The target is a PTS EIIB type-3 domain-containing protein from Bacillales.

Target sequence: MKNVIVVCEAGITTSLLVTKLEELAQQENEEYKIQSKNTEEGLDFIKEESVDAVLLVPQIHQKYAEYNEAANGKVLKISVIDYNNMNVFSIFEQLNEAL

Starting minibinder sequence: SPDEEAEEIVDEVIEEIKDLDDEDVIMAARGYLLKKYPSIKKYLRKKFVALAEASSKRREIKRLLEAAKNNPAYLLLVAALEQ

Predicted starting complex, target first:
């Protein structure tokens, strides 16, 4: 089980992103648990739970150093282009390579 | 080899779908090919990342060409993307 969080401010785009990433994981028969968290929940979750990766949506990139330190470098920044185009194939490949 | 034959088939499928701007078709094709050819999953992942990047670029060019109908300056951006 790979425990992944997406840190976001919430919205329809983030929910769709999580759904599509879970579909890609299912196609590879990999058990991913993918959850979205807001900025307050995200840092607390990382400190209290074991996470395998943290994905930062573009709106959260300013907090990269804080999340990177908390997650021991297990942070990926989702590019503006990938987020706006919902390029889940690129995002998933980056995630899969990090794990 | 069986893997080389599978890679050729994947390349042919991608050639047939690459001009489609249909993410559902692309997603379904990836799932099908991963099931059929699990031994080349790294090749499949790489090909579908490239396919998605090309599709995104085509969509952006289409948006800019539509915008160019009202403001021809957007054609400069199309030219930059096509380099």
């Amino acid at each position: 089980m790979k425990n992944v969080i997406v840190v976001c401010e919430a919205g329809i785009t983030t929910s769709l992103l999580v759904t599509k990433l879970e579909e890609l994981a299912q196609q590879e028969n990999e058990e991913y648990k993918i959850q979205s968290k807001n900025t307050e929940e995200g840092l607390d979750f990382i400190k209290e739970e074991s996470v395998d990766a943290v994905l930062l949506v573009p709106q959260i990139h300013q907090k990269y150093a804080e999340y990177n330190e908390a997650a021991n470098g297990k942070v990926l920044k989702i590019s503006v282009i990938d987020y706006n185009n919902m390029n889940v194939f690129s995002i998933f490949e980056q995630l899969n390579e990090a794990l | 080899s069986p893997d080389e034959e599978a890679e050729e088939i994947v390349d042919e499928v991608i050639e047939e779908i690459k001009d489609l701007d249909d993410e559902d078709v692309i997603m379904a094709a990836r799932g099908y090919l991963l099931k059929k050819y699990p031994s080349i999953k790294k090749y499949l992942r790489k090909k579908f990342v490239a396919l998605a990047e090309a599709s995104s670029k085509r969509r952006e060019i289409k948006r800019l060409l539509e915008a160019a109908k009202n403001n021809p300056a957007y054609l400069l951006l199309v030219a930059a993307l096509e380099q």

Every structure and outcome here is a computed prediction, not a laboratory measurement.

Say we give the binder glutamate in place of Leu34, alanine in place of Val49 and lysine in place of Ala52. Leu34 rests against the target's Gln27 and Glu28, Val49 against its Phe89 and Ser90, and Ala52 against Phe89. Is the prediction a gain, a loss or no real change in binding?

Result: A large loss, with no reliable placement of the binder. Trimming one nonpolar contact and putting charges at two others probably spoils the fit, though no single change can be blamed. The starting design remains the current lead.

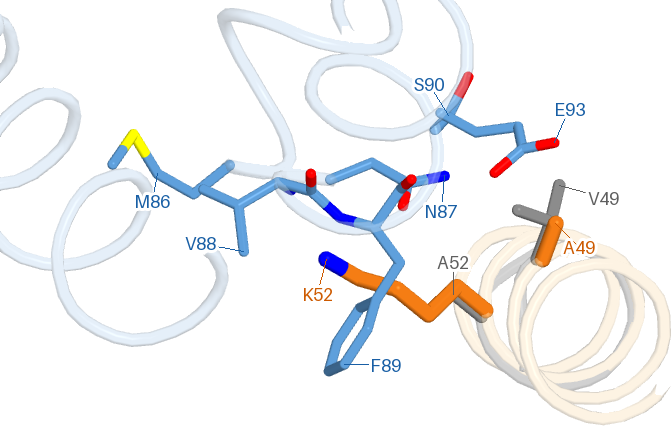
Alanine in place of Val49 and lysine in place of Ala52, overlaid on the earlier pose, with old side chains gray, new ones orange and target residues, including Phe89 and Ser90, blue. Dashes in these pictures mark polar contacts in a single prediction; only those that persist from model to model count as bonds in the text.

The binder's Met27 lies against the target's Glu23, Leu24, Gln27 and Phe89, a ring that binder Val49 and Ala52 also touch. Were the binder to carry lysine in place of Met27, tyrosine in place of Val49 and lysine in place of Ala52, how would it fare?

Result: Likely far worse than the current lead. No dependable complex emerges, perhaps because two charges and a bulky ring suit the nonpolar surface around target Phe89 poorly.

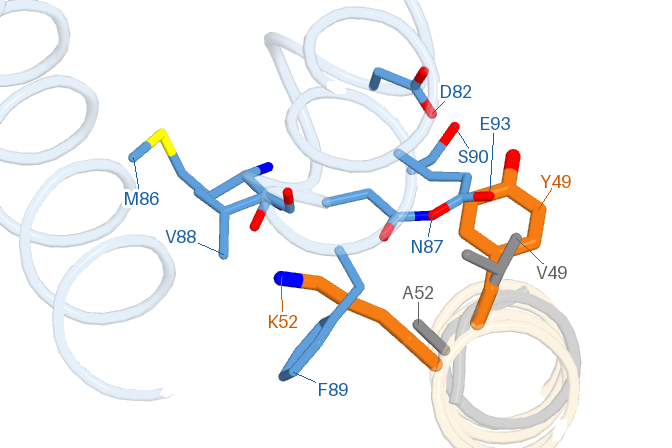
Tyrosine in place of Val49 and lysine in place of Ala52, overlaid on the earlier pose near target Asn87, Phe89 and Ser90.

The binder's Arg30 touches target Leu24 and Phe89, hydrogen-bonds to Gln27 and forms a salt bridge with Glu28. Could you tell me whether lysine in place of Arg30 loses or gains affinity?

Result: It is predicted to lose affinity, and the binder's position becomes uncertain. Lysine keeps the positive charge, so charge alone seems insufficient here.

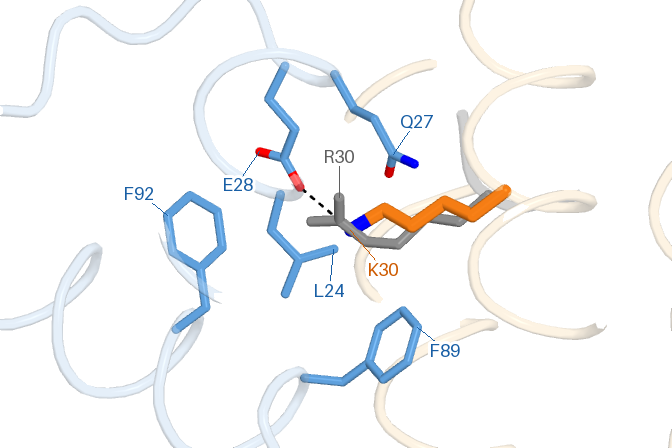
Lysine in place of Arg30, near target Leu24, Gln27, Glu28 and Phe89.

The binder's Arg59 only grazes target Asn85. Does glycine in place of Arg59 enhance binding?

Result: No, predicted binding is about the same, and the current lead stays. Glycine makes no lasting contact, which suggests the arginine contributes little.

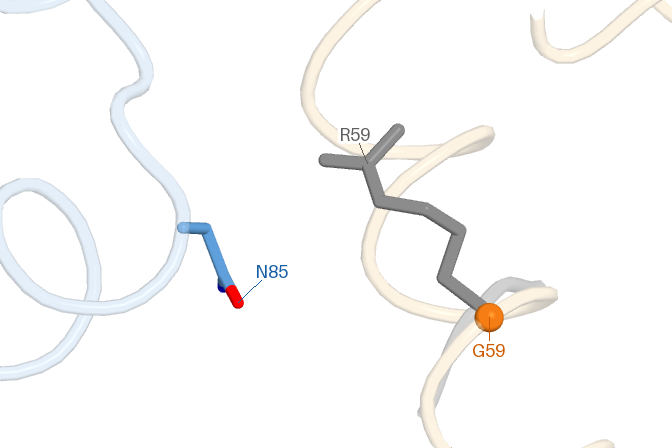
Glycine in place of Arg59, near target Asn85.

The binder's Arg30 spans target Leu24, Gln27, Glu28 and Phe89. May I ask whether histidine in place of Arg30 is bad news for binding?

Result: No, it is very good news: predicted binding is far better, and this variant becomes the current lead. His30 gives up the salt bridge but hydrogen-bonds to both Gln27 and Glu28 of the target while still touching Leu24 and Phe89. Elsewhere, some packing is lost, but binder Asp24, Gly31 and Lys41 gain polar links to target Lys20, Gln27 and Glu28, respectively. A shorter polar side chain may let the helices settle together better.

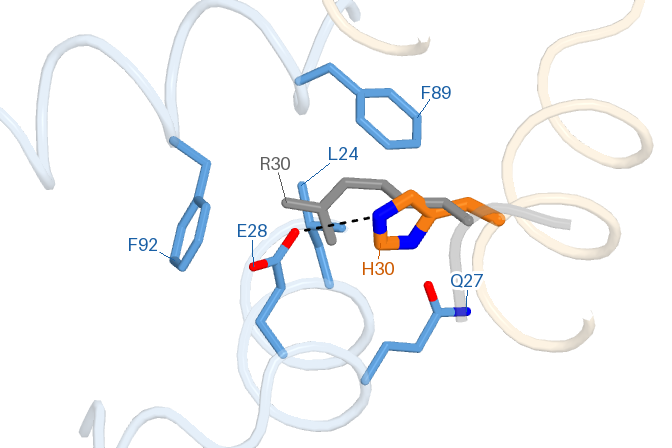
Histidine in place of Arg30, near target Leu24, Gln27, Glu28 and Phe89.

The methyl group of binder Ala52 sits against target Phe89. With glycine in place of Ala52, is binding tightened or loosened?

Result: Loosened, by the look of the prediction. Gly52 loses the ring and only brushes target Asn87. Binder Ser56 also loses its backbone hydrogen bond to target Asn85, and binder Glu60 its contact with target Ile81. The methyl probably fills a small space, and glycine may also make the helix less stable.

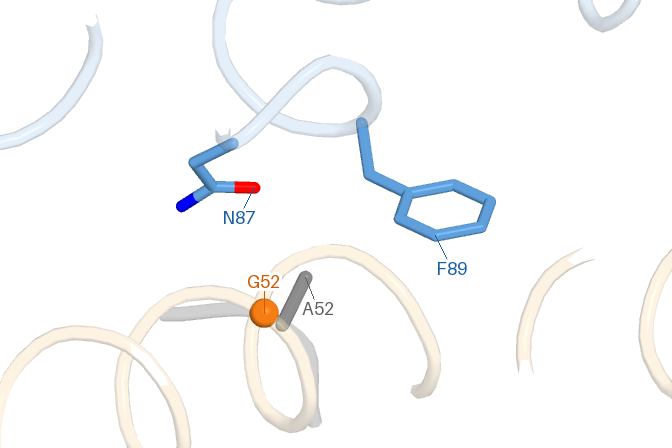
Glycine in place of Ala52, near target Asn87 and Phe89.

Say we put asparagine in place of Ser56, a binder residue that touches target Asn85 and hydrogen-bonds to it through its own backbone. Gain, loss or no real change?

Result: A large predicted loss. Asn56 still touches target Asn85, now bonding to that residue's backbone, but binder Arg59 loses its hold there and binder Arg45 loses a salt bridge to target Glu30. The larger side chain may need more room than this close approach allows.

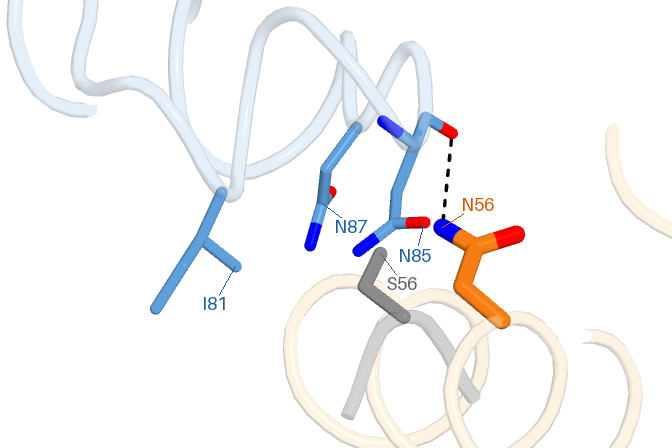
Asparagine in place of Ser56, near target Ile81, Asn85 and Asn87.

In the current lead, Met27 touches target Glu23, Leu24 and Gln27, while Ala52 touches target Phe89. Were the binder to carry alanine in place of Met27 and aspartate in place of Ala52, how would it fare?

Result: Likely far worse, with no convincing bound arrangement predicted. Removing a long nonpolar side chain or setting a charge beside the ring could each be responsible.

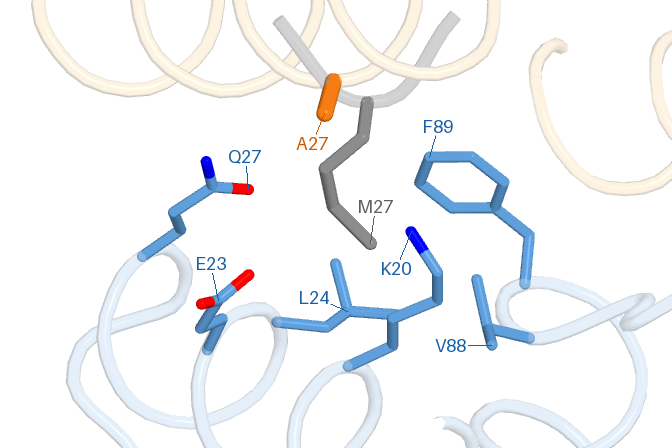
Alanine in place of Met27, near target Glu23, Leu24 and Gln27.

The binder's Lys41 bonds to the backbone of target Glu28 and pairs with target Glu30, while its Ala52 meets target Phe89. Could you tell me whether tyrosine in place of Lys41, together with lysine in place of Ala52, loses or gains affinity?

Result: It loses a great deal of predicted affinity. Tyr41 finds no stable partner, whereas Lys52 reaches target Asn85, Asn87 and Phe89. Binder His30 and Arg45 lose their bonds to target Glu28 and Glu30, respectively. The new contacts apparently cannot offset a weaker hold on this acidic patch, though the trial does not separate the two changes.

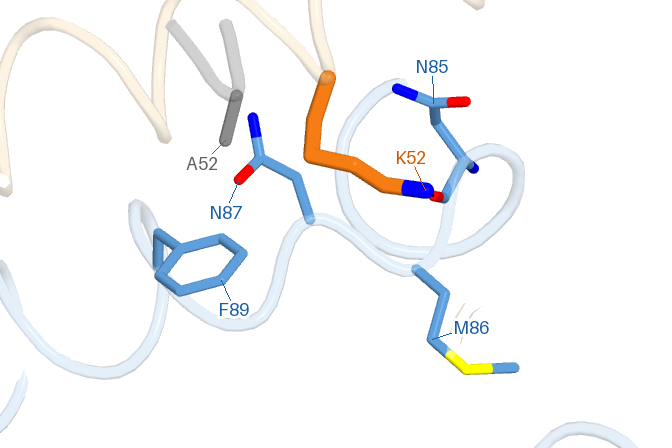
Lysine in place of Ala52, near target Asn85, Asn87 and Phe89.

The binder's Leu34 now leans on target Glu28. Does tyrosine in place of Leu34 enhance binding?

Result: No, it sharply reduces predicted binding. Tyr34 still touches target Glu28, but binder His30 and Lys41 lose their hydrogen bonds to that residue, and binder Met27 leaves target Leu24. The bulky ring probably displaces its neighbours.

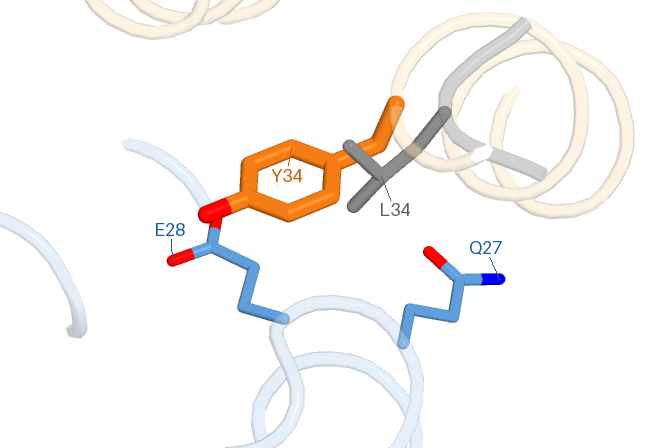
Tyrosine in place of Leu34, near target Gln27 and Glu28.

The binder's Glu23 forms a salt bridge with target Lys20, and its His30 contacts target Leu24, Gln27, Glu28 and Phe89. May I ask whether methionine in place of Glu23, with asparagine in place of His30, is bad news for binding?

Result: No, it is good news in the prediction, and both changes enter the current lead. Met23 lies against target Met86, Asn87 and Phe89. Asn30 keeps the hydrogen bonds to target Gln27 and Glu28, and binder Met27 gains target Val88 and Phe89. Broader nonpolar contact with those bonds preserved may explain the gain, but neither change can be credited alone.

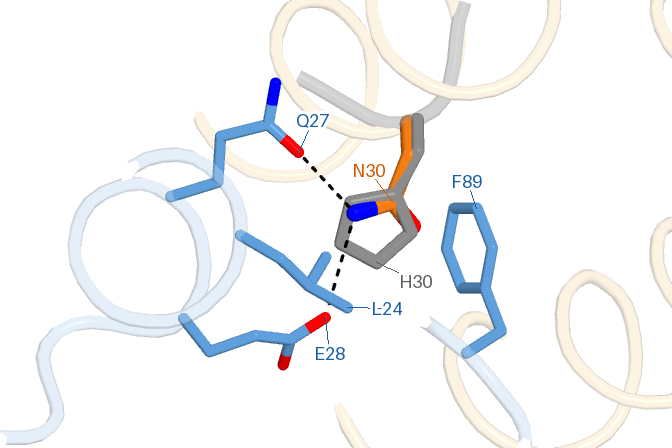
Asparagine in place of His30, near target Gln27, Glu28 and Phe89.

The binder's Asn30 bonds to target Gln27 and Glu28, while its Glu60 touches target Ile81 and bonds to Asn84 and Asn85. With tyrosine in place of Asn30 and alanine in place of Glu60, is binding tightened or loosened?

Result: Greatly loosened, according to the prediction, which cannot place the binder with confidence. Tyrosine may crowd its site and alanine has no polar side chain, so two separate groups of hydrogen bonds could be failing together.

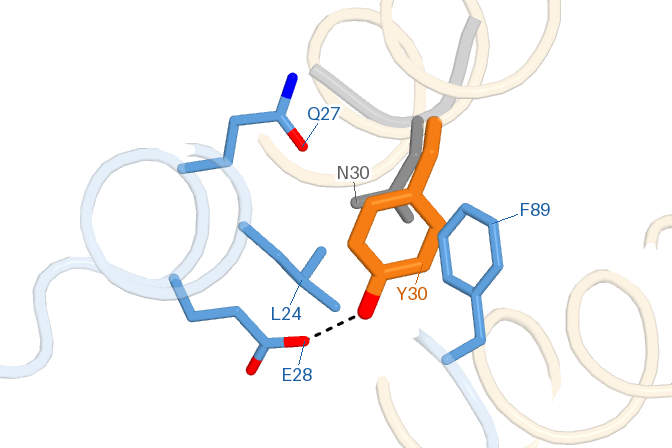
Tyrosine in place of Asn30, near target Leu24, Gln27, Glu28 and Phe89.

Say we give the binder asparagine in place of Glu53, alanine in place of Ser56 and glutamine in place of Arg59. Glu53 sits near the similarly charged target Asp82, and the other two hydrogen-bond to target Asn85. Gain, loss or no real change?

Result: A predicted gain, and all three changes join the current lead. Asn53 bonds to target Asn87, Ala56 keeps the backbone bond to target Asn85 and touches both asparagines, and Gln59 only skims Asn85. Relief of charge repulsion and a snug alanine are plausible reasons, though their shares are unknown.

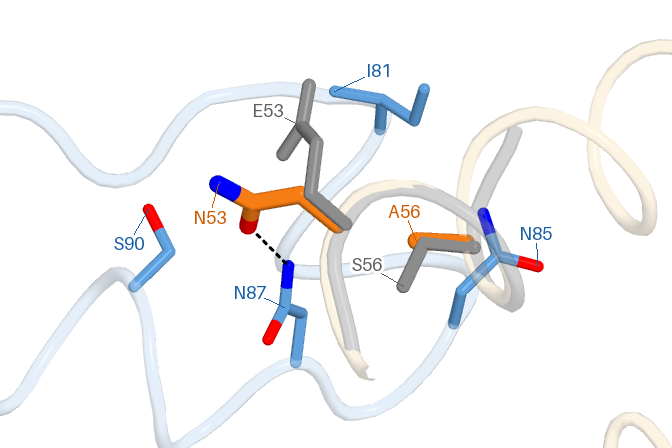
Alanine in place of Ser56 and asparagine in place of Glu53, near target Asn85 and Asn87.

The binder's Asp24 forms a salt bridge with target Lys20, and its Gln59 hardly reaches target Asn85. Were it to carry tryptophan in place of Asp24 and histidine in place of Gln59, how would it fare?

Result: It is expected to fare far worse than the current lead. Trp24 trades the salt bridge for contact with target Asn84, and His59 has no consistent partner. Binder Met23, Met27 and Asn30 also lose interactions. Since position 59 tolerates glycine in an earlier trial, tryptophan is the likelier culprit, though it is not tested alone.

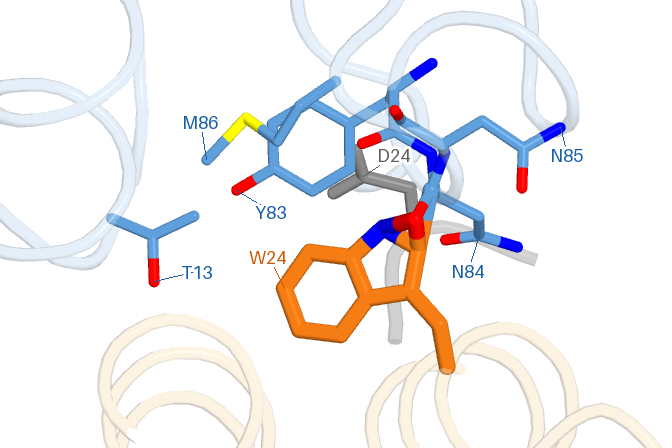
Tryptophan in place of Asp24, with the old binder overlaid on the new pose, near target Tyr83, Asn84 and Met86.

The binder's Met27 now nestles among target Lys20, Glu23, Leu24, Val88 and Phe89. Could you tell me whether isoleucine in place of Met27 loses or gains affinity?

Result: Neither gain nor loss is predicted, so methionine stays. Ile27 keeps these contacts except Leu24, along with the backbone bond to target Gln27. Another sizeable nonpolar side chain seems able to do the same job.

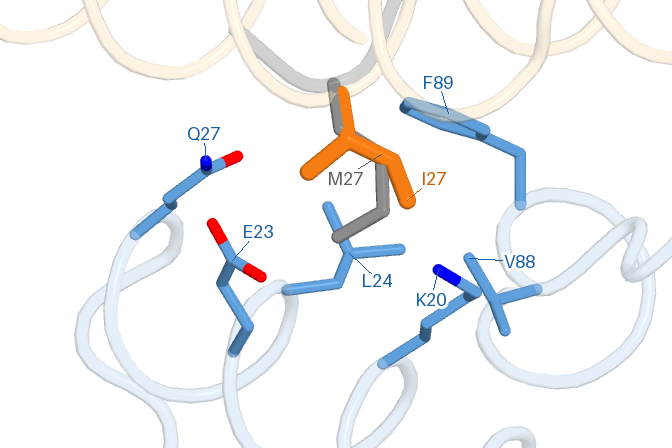
Isoleucine in place of Met27, near target Lys20, Leu24, Val88 and Phe89.

The binder's Asn30 bonds to target Gln27 and Glu28 and, like binder Phe48, touches target Phe89. Does tyrosine in place of Asn30, with valine in place of Phe48, enhance binding?

Result: No, it reduces predicted binding. Both new residues touch target Phe89, and Tyr30 reaches target Leu24 and bonds to Glu28, but no longer to Gln27. Binder Leu34 also loses its contacts. Tyrosine may be too long for this site, and valine may cover the ring less fully.

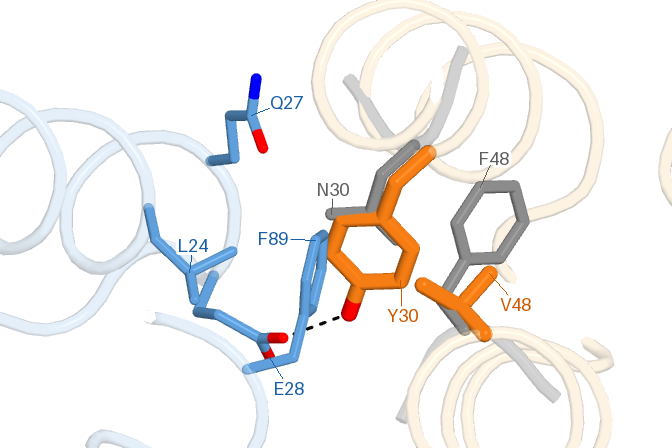
Tyrosine in place of Asn30 and valine in place of Phe48, near target Gln27, Glu28 and Phe89.

The best design overall carries Met23, Asn30, Asn53, Ala56 and Gln59. It has a confidently modelled interface and is predicted to bind far better than the start.

Final sequence: SPDEEAEEIVDEVIEEIKDLDDMDVIMAANGYLLKKYPSIKKYLRKKFVALANASAKRQEIKRLLEAAKNNPAYLLLVAALEQ

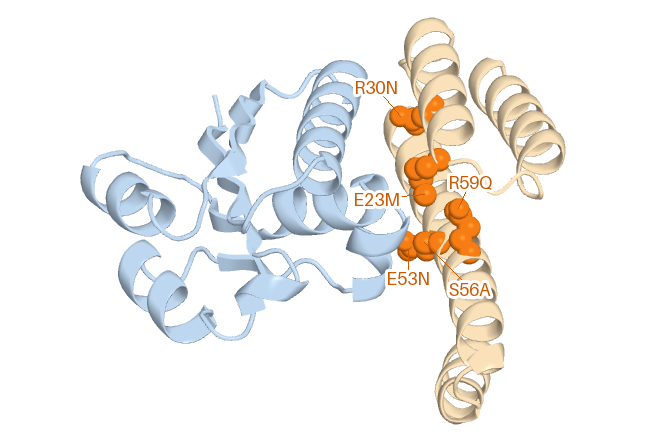
The whole final complex, with the target pale blue, the binder pale orange and side chains that differ from the start as orange spheres.

What, then, does this target want from a binder? The predictions favor a nonpolar cradle for target Phe89, built from Met23, Ile26 and Met27 on the binder's second helix and Phe48, Val49 and Ala52 on its third. Position 27 accepts methionine or isoleucine. Position 52 does best with alanine: glycine is worse, and every combination placing a charge there is far worse.

Beside that cradle, they favor a compact polar residue at binder position 30, histidine or asparagine, that bonds to both Gln27 and Glu28 of the target, with leucine nearby at 34. The best design also matches charges, setting Asp24 against target Lys20 and Lys41 and Arg45 by the target's Glu28 and Glu30. Near target Asn85 and Asn87, it has a small residue at 56 and a neutral one at 53, while position 59 appears to matter little.

The predictions argue against lysine at binder position 30, tyrosine at 34 and asparagine at 56. They also discourage large aromatic residues at 24, 30 and 41, though that evidence comes only from combined changes.